# Substitutions in a minibinder against a bleomycin resistance protein

The target was the bleomycin resistance protein from Flavobacterium, or possibly one domain of it.

Target sequence: MIEHIHPKLPMRNRAQTVEFYEKFLKFADVSAMPYPEYLILEKDNCELHFFLFENLVPEENYGQIYLRVRDIKSFYNELLSRNVPIHPNGNLEEKPWGQLEFSMLDPDNNLLTFGESL

The starting binder was a 66-residue miniprotein: GTVEHDGVTFTREQLRAMVDDMEALLGKPAAASLRRLLDKATPESLESVFIYLGKRAFLEWLEARQ

Computed backbone of the complex, before any changes:
């Protein structure tokens, strides 16, 4: 039986990743151990995991996650009001597959896509 | 003008120079998003650029320019 699935994404700098996700997306650092090469972030009972890869080249990073959200229009507008960087081609848009979506990049070029069913 | 975050002061010009210098490490899409915030030129938009770049990276970049 599979109980949970948690995305694992690369990061180049642990403190930078923590600050990005805490300040812009209101995740919390819930890492139980002081292991500098690993990070666990939590929001709304969802976990994101990060492993340290100091030599990552951002243009070679294909890390991606899809986050299902509620009230995506309000969420998107709140991020804009706080000057959170949105992907230049990832403004809020209705997609042919029945989702309203927007996207953003974290400091390591991981792509976060947020979606809500129409 | 100058902006402060986490005990560090910075200007729009410094942040733009850093984005330009670091584009290979940031990636072109991220650099473009940061430039839009730099063009907005409010204290809040500049703070967001600084948070994205990271305090440690900024201080190292600033030191390397001396």
């Amino acid at each position: 039986m599979i109980e949970h699935i948690h995305p694992k994404l690369p990061m180049r700098n642990r403190a930078q990743t923590v600050e990005f996700y805490e300040k812009f997306l209101k995740f919390a650092d819930v890492s139980a151990m002081p292991y500098p090469e690993y990070l666990i972030l939590e929001k709304d009972n969802c976990e994101l995991h990060f492993f340290l890869f100091e030599n990552l080249v951002p243009e070679e990073n294909y890390g991606q996650i899809y986050l299902r959200v509620r009230d995506i229009k309000s969420f998107y507008n709140e991020l804009l009001s706080r000057n959170v960087p949105i992907h230049p081609n990832g403004n809020l848009e209705e997609k042919p597959w029945g989702q309203l979506e927007f996207s953003m990049l974290d400091p390591d070029n991981n792509l976060l896509t947020f979606g809500e069913s129409l | 003008g100058t902006v402060e975050h986490d005990g560090v002061t910075f200007t729009r010009e410094q942040l733009r120079a850093m984005v330009d210098d670091m584009e290979a490490l940031l990636g072109k899409p991220a650099a473009a998003s940061l430039r839009r915030l730099l063009d907005k030129a409010t204290p809040e938009s500049l703070e967001s650029v600084f948070i994205y770049l990271g305090k440690r990276a900024f201080l190292e970049w600033l030191e390397a320019r001396q």

The site on the target included a helix bearing Gln16, Glu19, Phe20, Lys23 and Phe24, the loop just before it, a loop from Asn83 to Pro88, and the stretch from Leu105 to Pro107. The binder faced it mainly with its second and third helices.

All structures and binding changes described here were predicted computationally, and none was observed in an experiment. Each candidate was made from the incumbent, the best design up to that point, and compared with it.

## 1. Glu44Leu and Gly54Pro

Binder Glu44, in helix 3, lightly touched target Asn83, and Gly54, in the following loop, grazed target Gln16. Replacing both was predicted to be strongly deleterious, and the candidate could not be placed reliably on the target. Proline may have strained the loop, but its effect could not be separated from that of leucine.

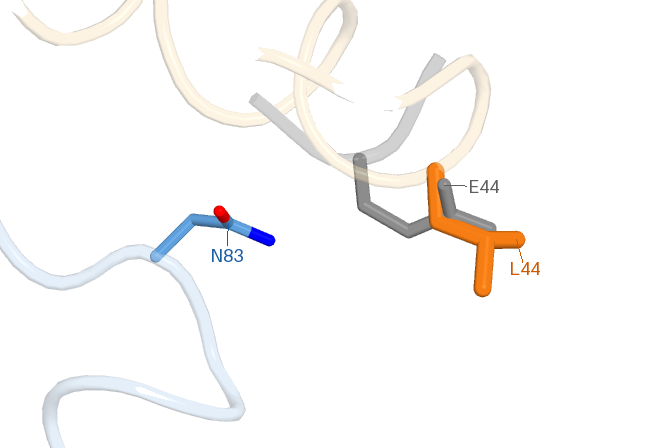
Glu44Leu beside target Asn83, with the candidate laid onto the earlier pose, the old side chain gray, the new one orange and the target residue blue. The close-ups each come from a single predicted structure, whose polar contacts are dashed; the text follows the consensus of the predictions, so the two can differ.

## 2. Arg56Glu

Arg56, in binder helix 4, made only marginal contact with target Asn13. The charge reversal was predicted to be beneficial, and this candidate became the incumbent. Glu56 formed a hydrogen bond to Asn13, suggesting that a carboxylate was better placed than the longer arginine to pair with that amide.

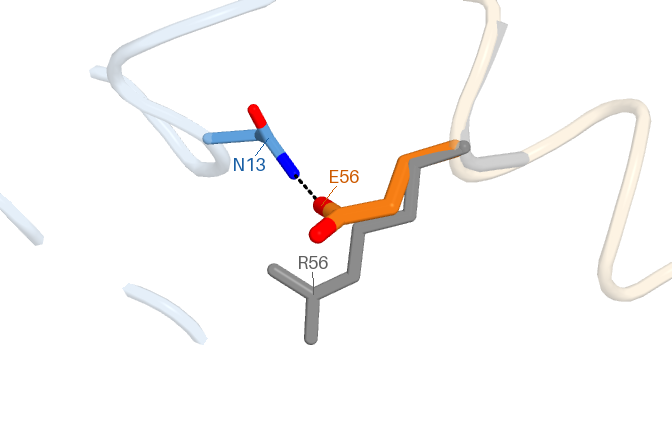
Arg56Glu beside target Asn13.

## 3. Ser33Trp

In binder helix 2, Ser33 hydrogen-bonded to the backbone of target Ile86. Tryptophan here was predicted to be very harmful. No dependable binding arrangement emerged, probably because a bulky indole could not fit where a small hydroxyl had approached the target's main chain.

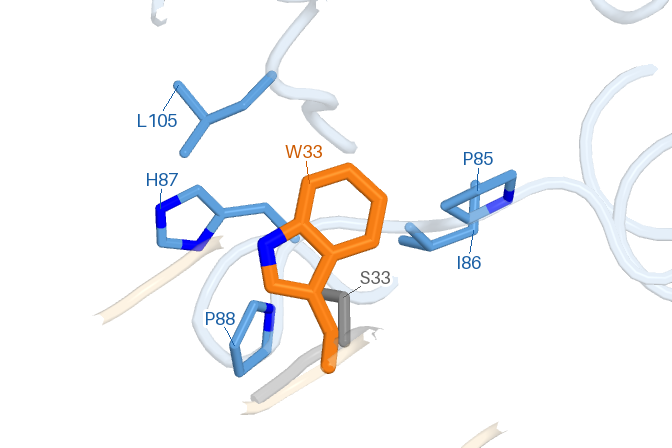
Ser33Trp with target Pro85 to Pro88 and Leu105.

## 4. Leu37Phe

One turn along helix 2, Leu37 rested against target Asn83 and Pro85. The substitution was predicted to be strongly deleterious and left the binder's position uncertain. Although still hydrophobic, the larger, flat ring may have been the wrong shape for the space leucine filled.

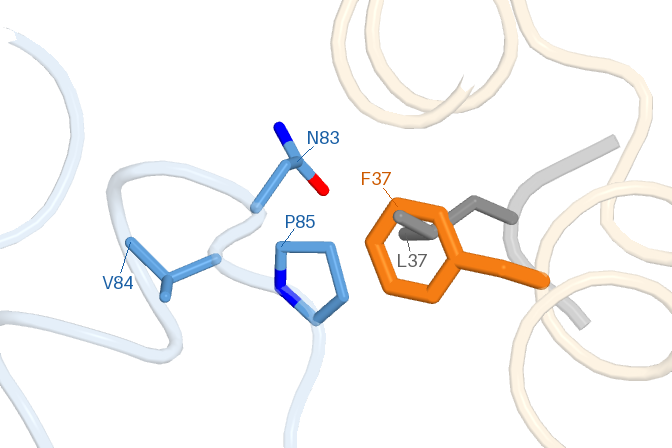
Leu37Phe with target Asn83, Val84 and Pro85.

## 5. Ile51Arg

Ile51, in binder helix 3, lay against target Glu19, Lys23 and Phe24. Arginine was predicted to be very harmful, with no reliable complex. It might in principle have paired with Glu19, but it likely spoiled the nonpolar packing on Phe24 while bringing positive charge close to Lys23.

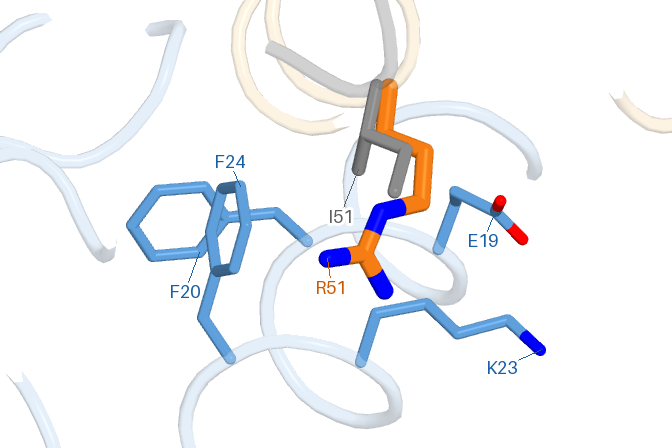
Ile51Arg, laid onto the earlier pose, with target Glu19, Phe20, Lys23 and Phe24.

## 6. Leu25Glu

Leu25, in binder helix 1, hydrogen-bonded through its backbone to target Arg12. Glutamate was predicted to be helpful and was carried forward. It only brushed target Pro58, and binder Tyr52 lost a hydrogen bond to the backbone of target Leu105, so the contacts did not explain the gain. A negative charge near target Arg12 may have contributed.

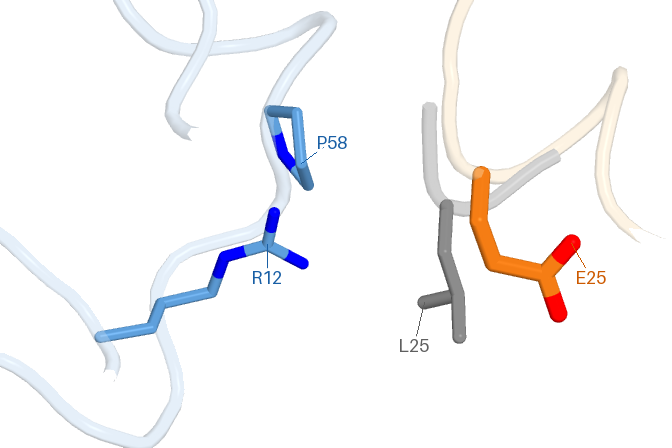
Leu25Glu with target Arg12 and Pro58.

## 7. Arg12Glu and Pro29Asn

The binder's own Arg12, in helix 1, had no lasting contact with the target, while Pro29, in helix 2, sat against target His87 and Pro88. Together the substitutions were predicted to be beneficial, and both entered the incumbent.

Glu12 likewise made no steady contact. Asn29 kept the proline's packing and added a hydrogen bond to His87. Binder Glu25 now lay against target Pro58 and made a main-chain hydrogen bond with the backbone of target Glu59. Binder Ser33 gained packing on target Pro85, while Ser45 lost its packing on target Asn83. The new bond to His87 was a plausible contributor, though neither substitution was tested alone.

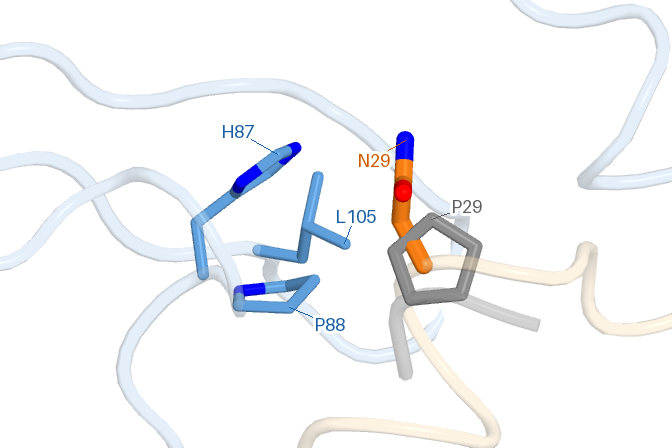
Pro29Asn with target His87, Pro88 and Leu105.

## 8. Met22Asn and Arg36Gln

Met22, in binder helix 1, made no persistent target contact. Arg36, in helix 2, leaned on target Pro88 and hydrogen-bonded to its backbone. This pair was predicted to be helpful and was kept.

Asn22 also lacked a steady partner, and Gln36 merely skimmed target Ile86 and Pro88, but binder Tyr52 gained packing on target Leu105. The local contacts offered no clear explanation. Perhaps the two changes let the binder settle more favorably as a whole.

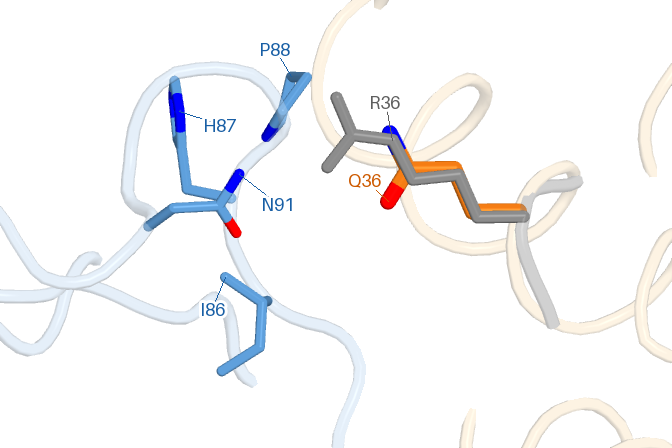
Arg36Gln with target Ile86, His87, Pro88 and Asn91.

## 9. Gly27Ala

Gly27, in the loop between binder helices 1 and 2, just reached target Glu59. Adding a methyl group was predicted to be strongly deleterious.

Ala27 had no steady target contact. Binder Glu25 lost its hold on target Pro58 and Glu59, and binder His5 its hydrogen bond to target Glu19, although Tyr52 regained its bond to the backbone of target Leu105. The turn may have needed a backbone shape that glycine adopts more easily.

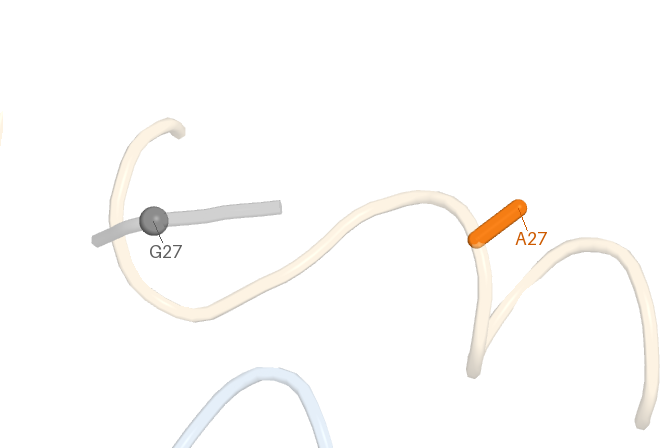
Gly27Ala, with the old binder laid onto the new pose and no target residue near enough to draw.

## 10. Leu53His and Gly54Asn

At the end of binder helix 3, the backbone of Leu53 hydrogen-bonded to target Gln16, which Gly54 also grazed. The double substitution was predicted to be very harmful.

Asn54 packed against Gln16 and hydrogen-bonded to target Glu19, but His53 kept only faint contact with Gln16. Binder His5 lost its bond to Glu19, and Glu25 came away from target Pro58 and Glu59. The new contacts seemed to come at the expense of established ones.

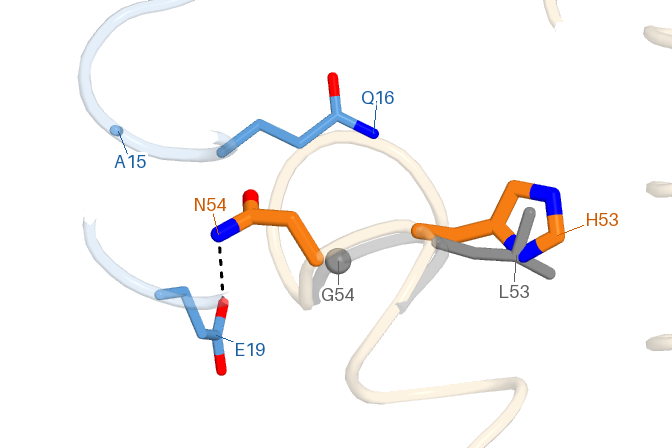
Gly54Asn and Leu53His with target Ala15, Gln16 and Glu19, the old binder laid onto the new pose.

## 11. Tyr52Ala and Glu56Gln

Tyr52, in binder helix 3, nestled against target Pro85, Leu105, Asp106 and Pro107. Its side chain hydrogen-bonded to the Asp106 backbone, and its own backbone to target Gln16. Binder Glu56 bonded to target Asn13. Changing both was predicted to be deleterious.

Ala52 kept the Gln16 bond and touched target Phe20, but the tyrosine's other contacts vanished. Gln56 still bonded to Asn13. Binder Glu25 lost target Pro58 and Glu59, and Ser33 lost target Pro85. Removing the ring seemed the likelier cause, though the lost charge at position 56 could also have mattered.

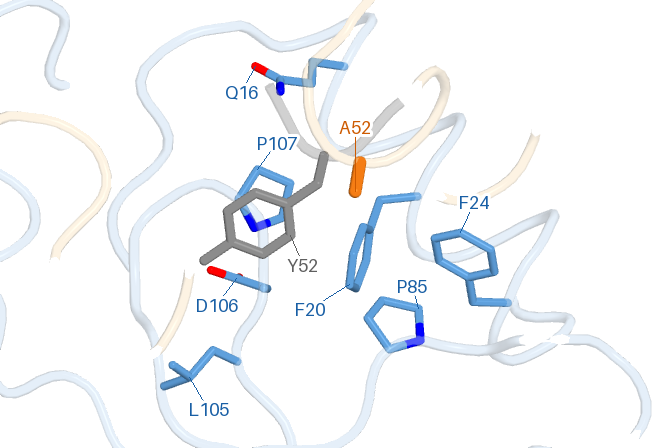
Tyr52Ala with target Gln16, Phe20, Phe24, Pro85 and Leu105 to Pro107.

## 12. Ala30Leu and Gly54His

Ala30, in binder helix 2, had glancing contact with target Leu105 and Asn109, as Gly54 did with target Gln16. The combination was predicted to be strongly deleterious.

Leu30 reached target Pro107, while His54 lay against target Ala15 and Gln16 and hydrogen-bonded to Glu19. The backbones of binder Glu25, Leu26 and Lys28 gained bonds to target Arg12, Asn109 and Glu59, respectively. However, His5 and Glu25 lost the same contacts as in candidate 10. The added bulk may have pushed the binder into a poorer position.

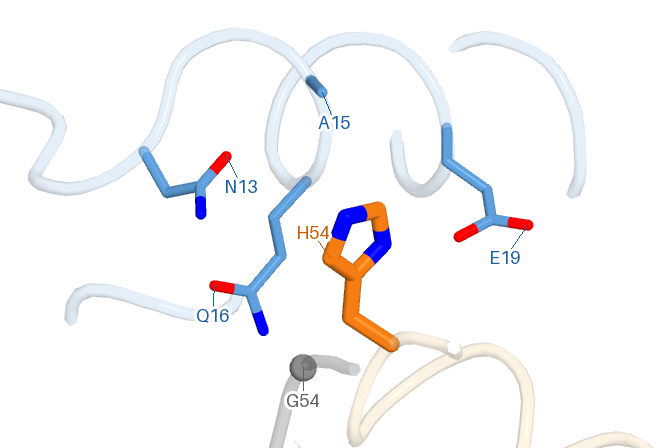
Gly54His with target Asn13, Ala15, Gln16 and Glu19.

## 13. Ser33Leu

In the incumbent, Ser33 touched target Pro85 and hydrogen-bonded to the Ile86 backbone. Leucine was predicted to be very harmful.

It packed against target Pro85, Pro88 and Leu105 but could not make the hydroxyl's bond. Also lost were binder Glu47's salt bridge to target Lys23, Ser48's bond to the backbone of target Arg82, and Glu25's backbone bond to target Glu59. Binder Lys28 picked up target Glu59, and Ser45 target Asn83. As with tryptophan, a larger side chain appeared unable to replace serine's close polar fit.

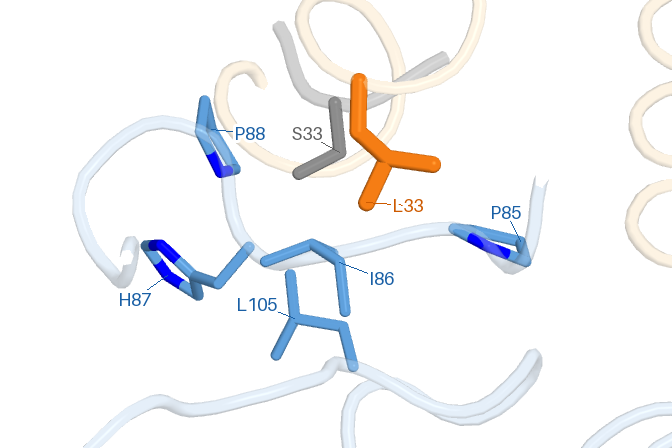
Ser33Leu with target Pro85 to Pro88 and Leu105.

## 14. Lys40Tyr and Glu44Val

Lys40, in binder helix 2, hydrogen-bonded to target Asn83, which binder Glu44 lightly touched. These substitutions were predicted to be strongly deleterious, and no trustworthy placement resulted. Trading two charged residues for more hydrophobic ones may have deprived Asn83 of suitable polar surroundings.

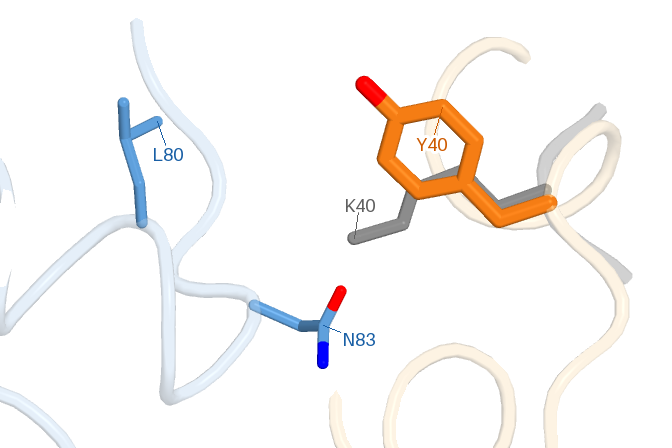
Lys40Tyr with target Leu80 and Asn83.

## 15. Lys40Val and Glu56Ile

Binder Lys40 and Glu56 made hydrogen bonds to target Asn83 and Asn13, respectively. Branched nonpolar residues in their places were predicted to be very harmful.

Neither new side chain held a target contact. Binder Glu25, Ser33 and Glu47 lost their respective links to target Glu59, Pro85 and Lys23, while Lys28 and Ser45 gained the contacts seen in candidate 13. The missing hydrogen bonds probably mattered, but each substitution's share was unresolved.

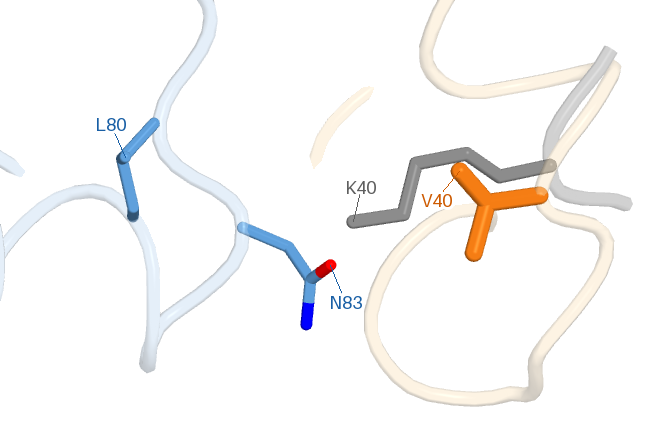
Lys40Val with target Leu80 and Asn83.

## 16. Ser33His and Tyr52Arg

Binder Ser33 and Tyr52 both touched target Pro85 and hydrogen-bonded to the target backbone, at Ile86 and Asp106, respectively. Tyr52 also covered target Leu105 to Pro107. Replacing them was predicted to be strongly deleterious, and the complex could not be modelled with confidence. Crowding by histidine, a charge in the tyrosine's largely nonpolar niche, or both could have been responsible.

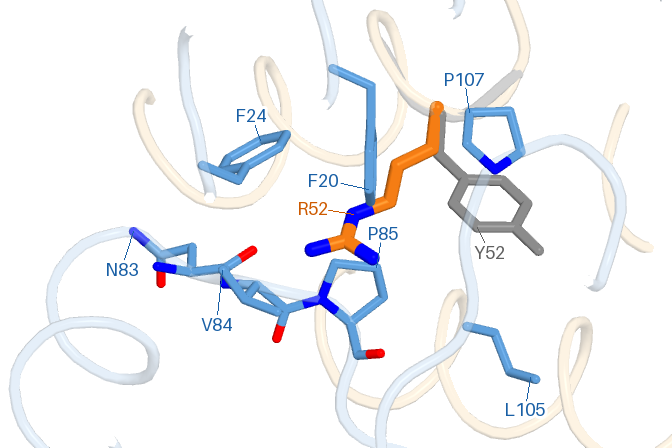
Tyr52Arg, laid onto the earlier pose, with target Phe20, Phe24, Asn83 to Pro85, Leu105 and Pro107.

## 17. Ser33Arg and Gln36Arg

Binder Ser33 sat against target Pro85 and bonded to the Ile86 backbone, while Gln36 skimmed target Ile86 and Pro88. Arginine at both positions was predicted to be very harmful, leaving no convincing pose. Earlier incumbents had accommodated Arg36, so crowding at position 33 was the stronger suspect, although this candidate did not isolate it.

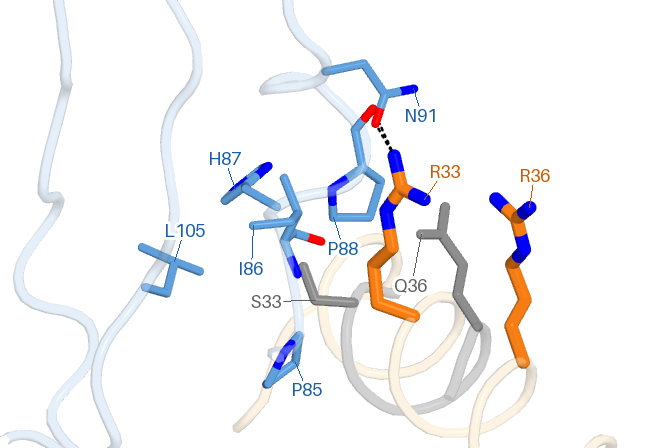
Ser33Arg and Gln36Arg with target Pro85 to Pro88, Asn91 and Leu105.

## 18. Ala32Arg

Ala32, in binder helix 2, rested on target Pro88. The substitution was predicted to be strongly deleterious. Arg32 still met Pro88, but contacts elsewhere were lost and gained as in candidate 15. The long side chain may have shifted the binder enough to disturb distant parts of the interface.

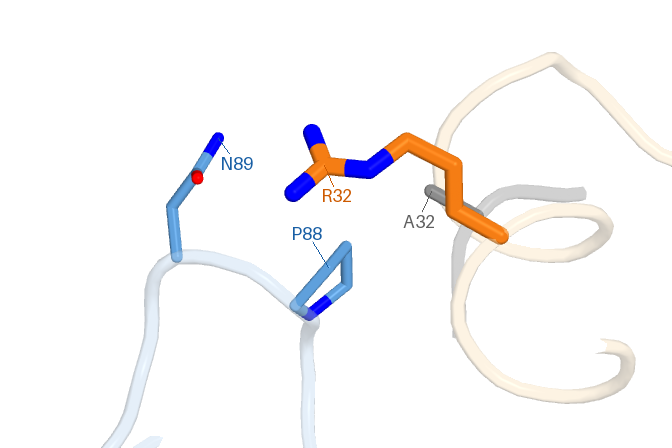
Ala32Arg with target Pro88 and Asn89.

## The final design

Candidate 8 was the best overall, and was predicted to bind far better than the starting design. It carried Arg12Glu, Met22Asn, Leu25Glu, Pro29Asn, Arg36Gln and Arg56Glu.

Final sequence: GTVEHDGVTFTEEQLRAMVDDNEAELGKNAAASLRQLLDKATPESLESVFIYLGKEAFLEWLEARQ

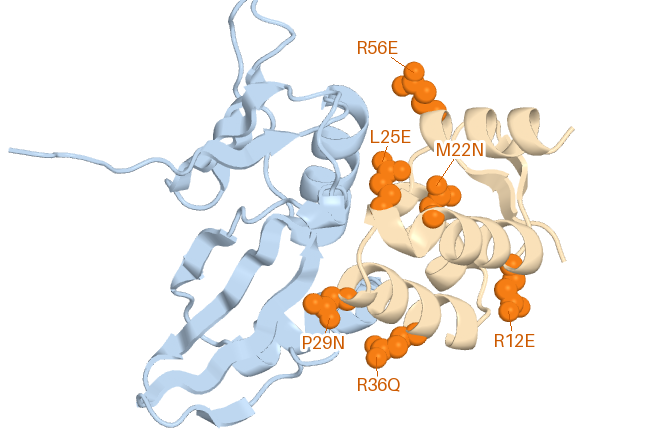
The whole final complex, with the target pale blue, the binder pale orange and side chains that differ from the start as orange spheres.

## What the predictions favored

In binder helix 3, the predictions favored a nonpolar Ile51 against target Phe20 and Phe24, and a Tyr52 whose ring met target Pro85 and Leu105 to Pro107 while its hydroxyl reached the Asp106 backbone. Nearby, binder Glu47 paired with target Lys23, and Ser48 bonded to the backbones of target Arg82 and Asn83, though neither was varied.

Along the target's Asn83 to Pro88 loop, they favored a close fit from helix 2: small side chains at 32 and 33, with a hydroxyl at 33, and leucine over phenylalanine at 37. The best design also had hydrogen-bonding residues at 29 and 40, facing target His87 and Asn83. At the edges, glutamate was favored at binder position 56, beside target Asn13, and at 25, which in the final model formed a salt bridge with target Arg12.

The predictions disfavored bulk at binder positions 32 and 33, arginine at 51, and paired changes that removed Tyr52 or Lys40. Every candidate that replaced a loop glycine at 27 or 54 also fared much worse, although position 54 was never changed alone. Larger side chains sometimes made new contacts, but predicted binding fell when those came with the loss of existing hydrogen bonds and salt bridges.